# Stepwise mutation of a minibinder against a HicB family antitoxin

The target is a toxin-antitoxin system HicB family antitoxin from Pseudomonadaceae.

Target sequence: MSRRALASVASDQEVAVPYQVSLSPEVAEAVRTSIDHSKQSWPEWVDLAISRLMRESKEERENLLADPKPGSRSGKQTLSFRIYPSTLQQIRQLAKENRSNMHTVLSHAFFMHALSTDLSA

Starting binder sequence: SSFEELSDEEFDLFLEYIENNPEEKAQYEEFMEAFGSLVDNGDDTEEEYLKEMQEFILEVLAEALAQ

Predicted structure:
Amino acid sequence: MSRRALASVASDQEVAVPYQVSLSPEVAEAVRTSIDHSKQSWPEWVDLAISRLMRESKEERENLLADPKPGSRSGKQTLSFRIYPSTLQQIRQLAKENRSNMHTVLSHAFFMHALSTDLSA
Amino acid sequence: SSFEELSDEEFDLFLEYIENNPEEKAQYEEFMEAFGSLVDNGDDTEEEYLKEMQEFILEVLAEALAQ
């Protein structure tokens, strides 16, 4: 057992922090629908979305994250939420490992997780 | 109370409040811009900056709840 795991057991629940992402209106609506139906808090929902992305094979992640998009004229929505610091660290690590950026990782994770919960209906 | 106990609903209330309070909104946007940069770079000072941002949010939320 690692030293971090022991510290985690001995302390209170991790304190979520403010964060935000810009999404197309279609993706933002799907995300809002998904979290509303799940009855989860934002930090819980986001953590699951990132965990799903981490369970994909290395090749699949590379394919999904390889195309960081430059600025767009489309009207994107800013979605503000709270996120666990450990989840933020996972996003940063995934961005580095895949030669991508945190916005792309987060956007993709949100879309894929929202899609997966829609399919379970 | 503390940021540790802040719910999504309380955070949403804070966000709604600053939409109608330009000085607080501008300060929040400054916090988010700086924090985002520190997170992107993995800067060791992000934890200290986060504490300042959390303190600001709690102070503003207390003001919003007093209304």

All structures and binding outcomes are computed, and none has been tested by experiment.

## 1. Q54M

Binder Q54, in helix 3, only grazes target V15, A16 and V17. Q54M yields a predicted tighter binder and is carried forward. M54 rests against target P18, whose nonpolar ring probably suits methionine better than an amide. Binder E5 also gains contact with target V15, while F3 and E4 lose their contacts.

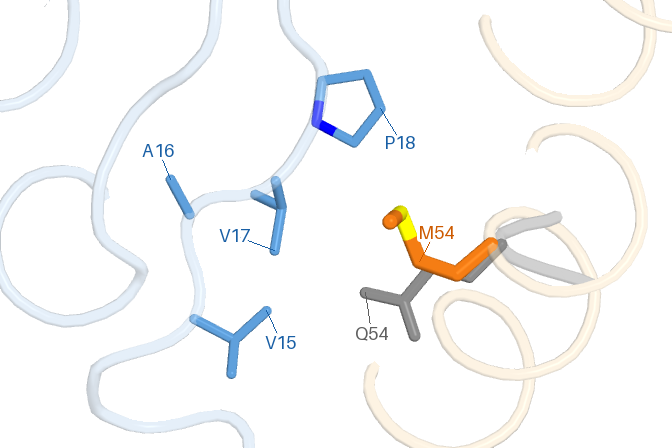
Q54M beside target V15, A16, V17 and P18, with the old side chain gray, the new one orange and target residues blue. Throughout, dashed lines are the polar contacts of just the one model drawn; the text counts only contacts that most of the models share.

## 2. D40E

Binder D40, in helix 2, makes marginal contact with target Y19, R92 and M102. Placed in the best design so far, D40E shifts predicted binding favorably and is kept. E40 lies against target M102, plausibly because the extra methylene extends its reach. Binder Y28 also gains a hydrogen bond to target S80.

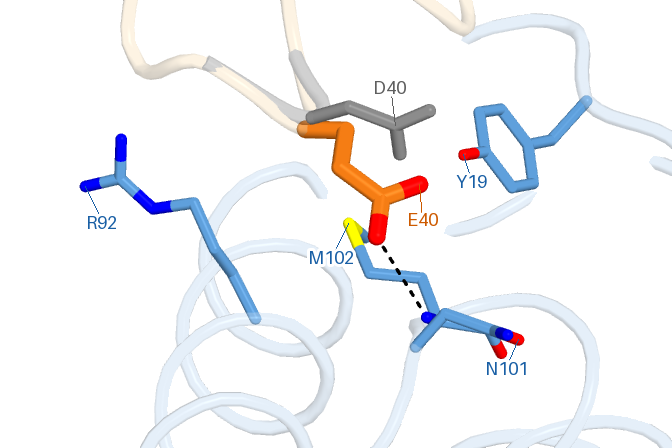
D40E with target Y19, R92, N101 and M102.

## 3. F3Y

Binder F3, in the N-terminal loop, now has no persistent target contact. Versus the best design so far, F3Y is predicted to bind about equally well and is not adopted. Y3 also stays clear of the target, so its hydroxyl apparently finds no partner there.

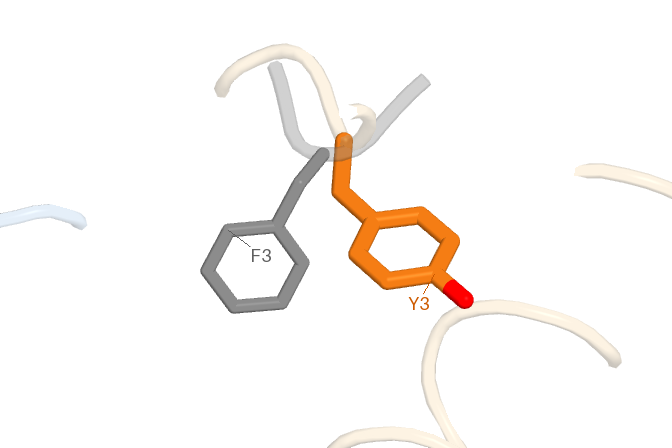
F3Y, with no target residue near enough to draw.

## 4. F11N

Binder F11, in helix 1, sits against target P18, S80, F81 and R82. F11N sharply lowers predicted affinity and is discarded. The variant cannot be placed reliably on the target. A small amide probably cannot replace a ring that bridges two strand segments.

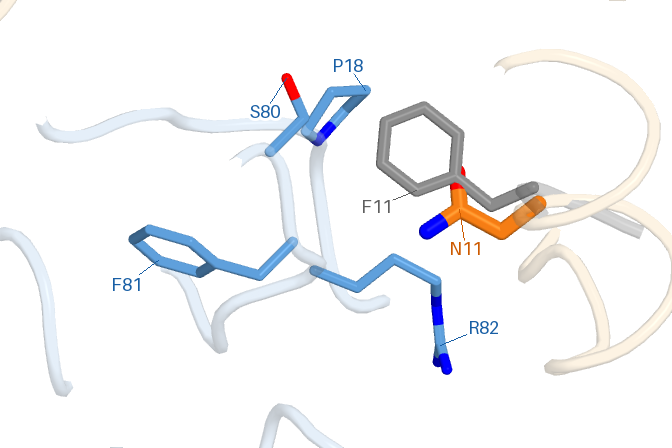
F11N laid onto the earlier pose, with target P18, S80, F81 and R82.

## 5. L6Y+D8E+F11Y+V39I

Binder L6 hydrogen-bonds through its backbone to target R82. D8 contacts target S41 and W42, hydrogen-bonds to the W42 backbone and forms a salt bridge with R82. F11 occupies the site just described, and V39 meets target L88 and M102.

The combined variant is predicted to bind far more loosely and is dropped. No reliable pose emerges. Larger side chains may crowd closely fitted sites, but no single mutation can be blamed.

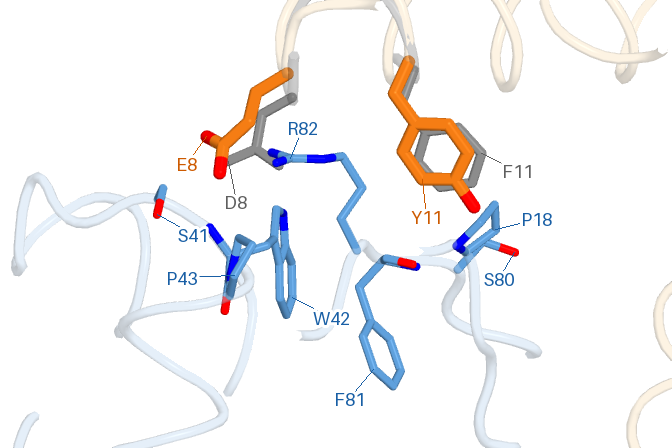
D8E and F11Y laid onto the earlier pose, with target P18, S41, W42, P43, S80, F81 and R82.

## 6. L50F

Binder L50, in helix 3, leans on target V17. With L50F, predicted affinity falls, and leucine stays. F50 touches both V17 and target P18, so the contacts alone do not explain the loss. The rigid ring may fit less comfortably than leucine.

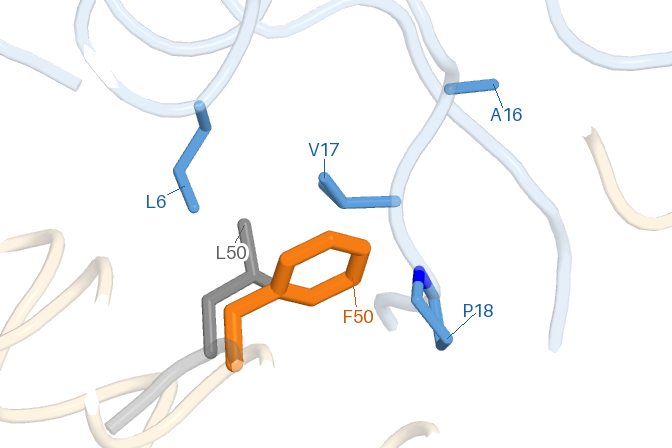
L50F with target L6, A16, V17 and P18.

## 7. E40Y

Binder E40 lies against target M102. E40Y yields a much looser binder in the prediction and is rejected. Y40 retains M102 and adds contact and a backbone hydrogen bond with target K96, but binder Y28 loses its bond to target S80. Accommodating the ring may disturb helix 2, and losing the negative charge near target R92 and K96 could also matter.

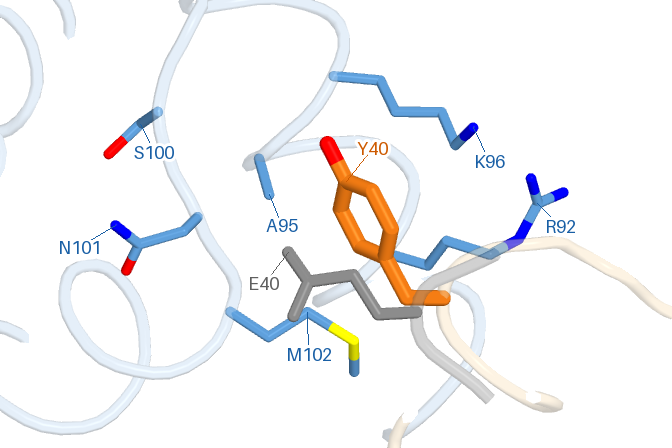
E40Y with target R92, A95, K96, S100, N101 and M102.

## 8. F35Q

Binder F35, in helix 2, covers target V17 and Y19. F35Q shifts predicted binding very unfavorably and is not kept. Q35 still meets Y19 and hydrogen-bonds to the target P18 backbone, but the V17 contact and the bond from binder Y28 to target S80 disappear. The new polar interaction seems a poor exchange for aromatic packing.

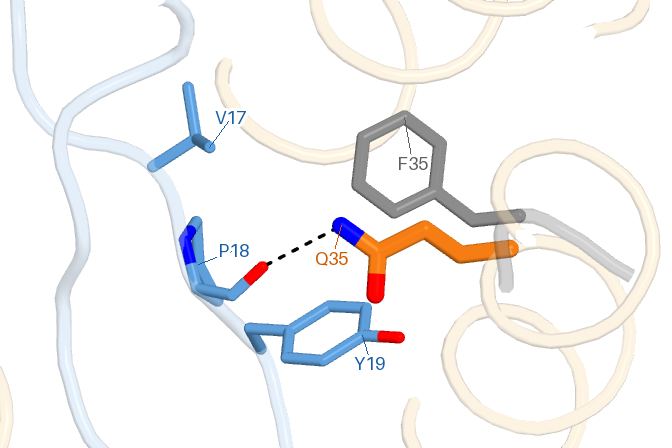
F35Q with target V17, P18 and Y19.

## 9. E5W+L6H+E40H+I57T

Binder E5 touches target V15 and here pairs with R82, which also bonds to the binder L6 backbone. Binder E40 and I57 contact target M102 and P18, respectively. Versus the best design so far, this variant is probably a much weaker binder, and it is set aside.

The pose shifts. W5 meets target V17, H6 loses the R82 bond, T57 disengages, and H40 moves to target G71, R73, K76 and H103. Binder D8 loses target W42, and F11 loses S80. The new contacts apparently fail to compensate, although individual effects cannot be separated.

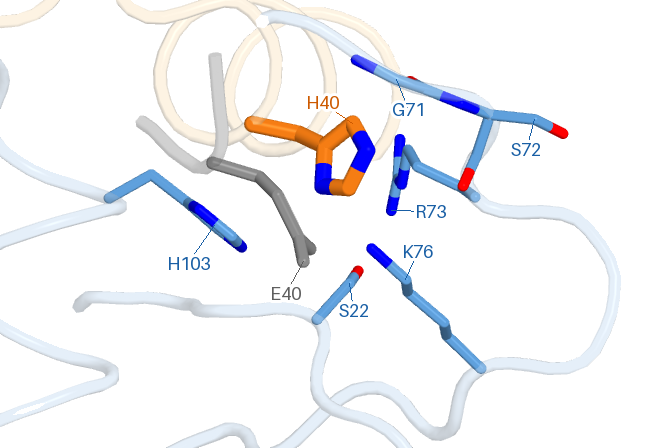
E40H with the old binder laid onto the new pose, beside target S22, G71, S72, R73, K76 and H103.

## 10. E4P+E24Y+G36Q+M53F

Binder E4 and E24 have no lasting target contact, G36 skims target Y19, and M53 touches target P18. Together, the mutations raise predicted affinity, and all four are carried forward.

Q36 lies along Y19 and hydrogen-bonds to the target Q20 backbone, F53 maintains the P18 contact, and P4 and Y24 remain off the interface. Filling the space beside glycine and presenting a ring to proline are both plausible contributions, but neither is tested alone.

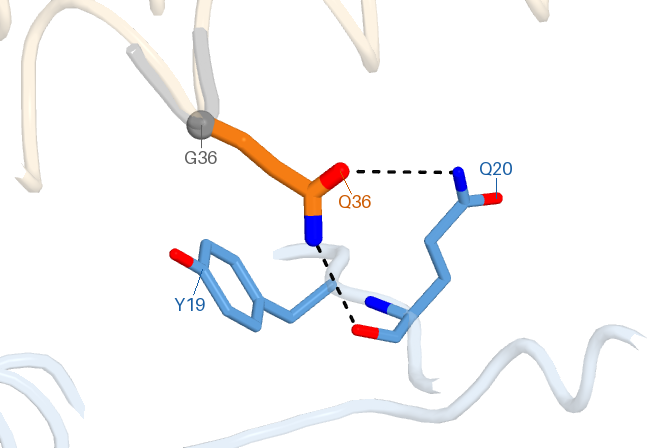
G36Q with target Y19 and Q20.

## 11. L6I

Binder L6 engages target R82 through its backbone. The L6I variant is predicted to be on par with the best design so far and is not retained. I6 makes the same hydrogen bond, consistent with an interaction that depends little on the side chain.

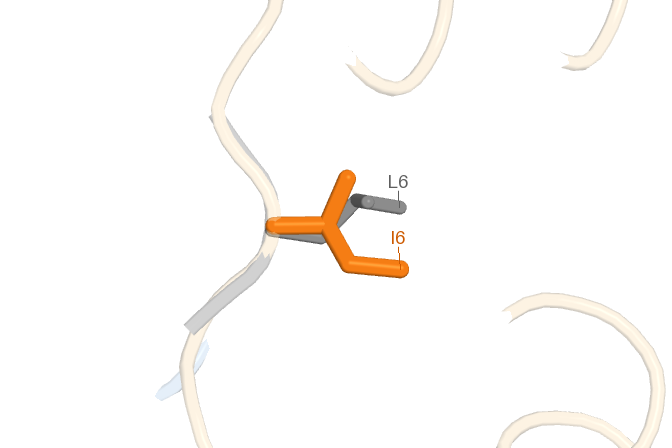
L6I, with no target residue near enough to draw.

## 12. E5D

Binder E5 rests on target V15. With E5D, predicted affinity holds steady, and glutamate stays. D5 keeps V15 and forms a salt bridge with target R82, while binder D8 loses its packing against that arginine. The gain and loss may cancel.

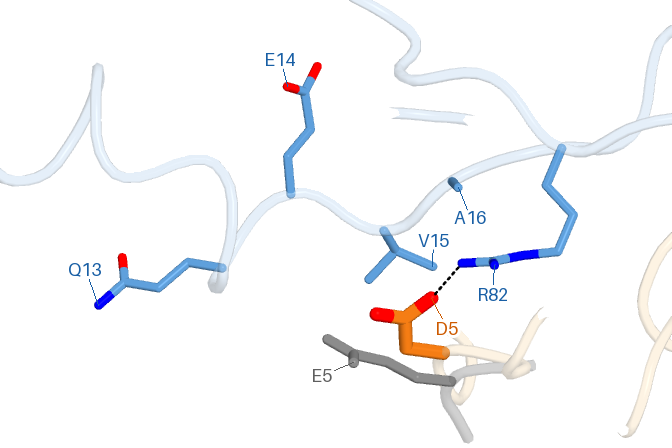
E5D with target Q13, E14, V15, A16 and R82.

## 13. L13I+E19K+L58D+E59A

Binder L13 and E19, in helix 1, and L58 and E59, in helix 3, make no consistent target contact. Mutating them together yields a binder predicted to match the best design so far, which remains unchanged. The replacements also stay off the interface, probably explaining why even the charge changes are tolerated.

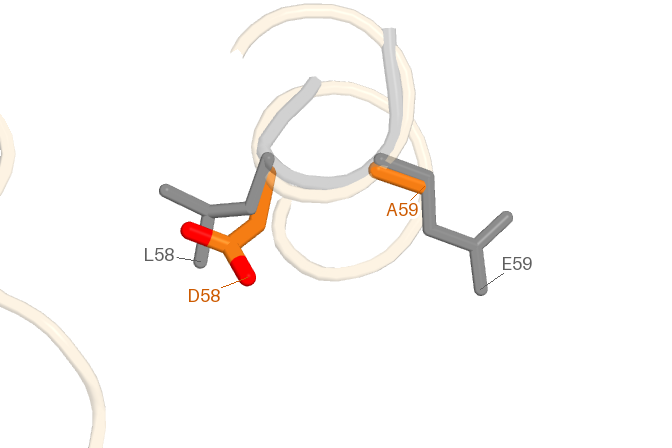
L58D and E59A, with no target residue near enough to draw.

## 14. D8E+M32W+Q36M+F53I

Binder D8 engages target S41, W42 and R82, and M32 spans target P18, Y19 and Q20. Binder Q36 meets Y19 and the Q20 backbone, while F53 contacts P18. The combination shifts predicted binding unfavorably and is discarded.

In an altered pose, E8 keeps only the R82 salt bridge, M36 merely brushes target H103, and I53 disengages. W32 preserves the methionine's contacts, but binder Y28, F35 and E40 lose target S80, V17 and M102, respectively. These losses probably outweigh new contacts from binder F3 and E46, though the responsible mutation is unresolved.

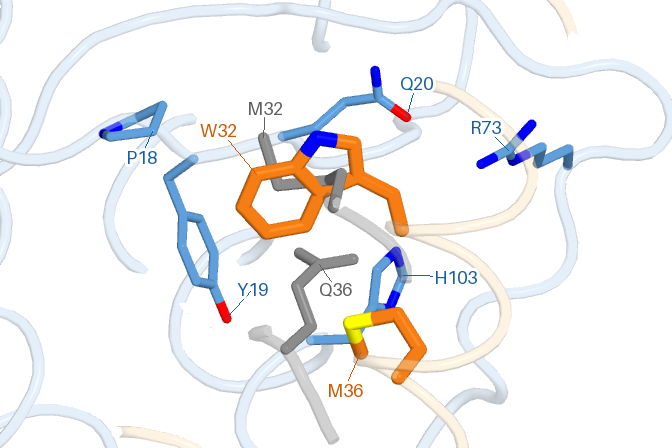
M32W and Q36M with target P18, Y19, Q20, R73 and H103.

## 15. L6E

The binder L6 backbone bonds to target R82. Versus the best design so far, L6E is probably an equally good binder, and it is not adopted. E6 preserves the bond and lies against R82 without forming a salt bridge, again suggesting that the backbone matters most here.

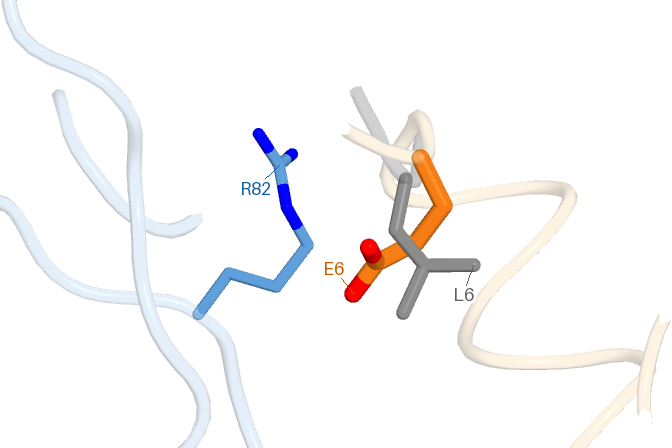
L6E with target R82.

## 16. D8N

Binder D8 contacts target S41, bonds to the W42 backbone and pairs with R82. D8N keeps predicted affinity at baseline, and aspartate stays. N8 retains S41 and W42 and hydrogen-bonds to R82 and the target Q40 and W42 backbones. Binder E5 and V39 also gain contacts with target A16 and Y19, respectively. A similarly sized neutral group can apparently stand in for the charge.

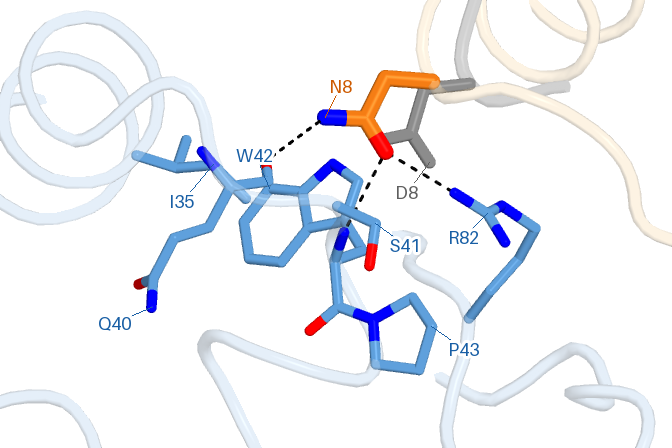
D8N with target I35, Q40, S41, W42, P43 and R82.

## Best design and target preferences

The best design comes from step 10 and carries E4P+E24Y+G36Q+D40E+M53F+Q54M. It is predicted to bind far better than the starting binder, with a confidently modelled interface.

Final binder sequence: SSFPELSDEEFDLFLEYIENNPEYKAQYEEFMEAFQSLVENGDDTEEEYLKEFMEFILEVLAEALAQ

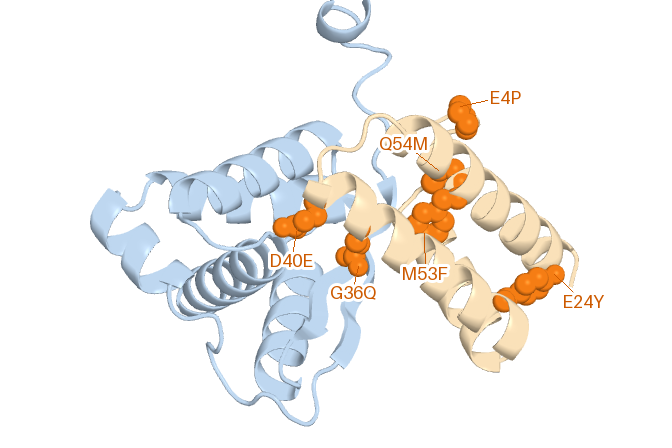
The whole final complex, with the target pale blue, the binder pale orange and side chains that differ from the start as orange spheres.

The predictions favor nonpolar coverage of the target strand around V17, P18 and Y19, supplied by binder F11, M32, F35, L50, F53, M54 and I57. F11 also reaches target S80, F81 and R82. The phenylalanines at binder positions 11 and 35 appear especially important, and methionine is preferred to glutamine at 54.

Around this patch, the models favor a short polar residue, aspartate or asparagine, at binder position 8, facing target W42 and R82. Glutamate is the best residue tried at 40, beside target M102. The best design also bonds binder Y28 to target S80, Q36 to the Q20 backbone and E46 to R92, although their separate contributions are untested. Binder positions 3, 5 and 6 tolerate the single mutations tried.

The predictions argue against amides at binder positions 11 and 35, tyrosine at 40 and phenylalanine at 50. Glutamate at 8 is suspect, but appears only in combinations. Added contacts alone do not ensure better predicted binding, particularly when established ones are lost.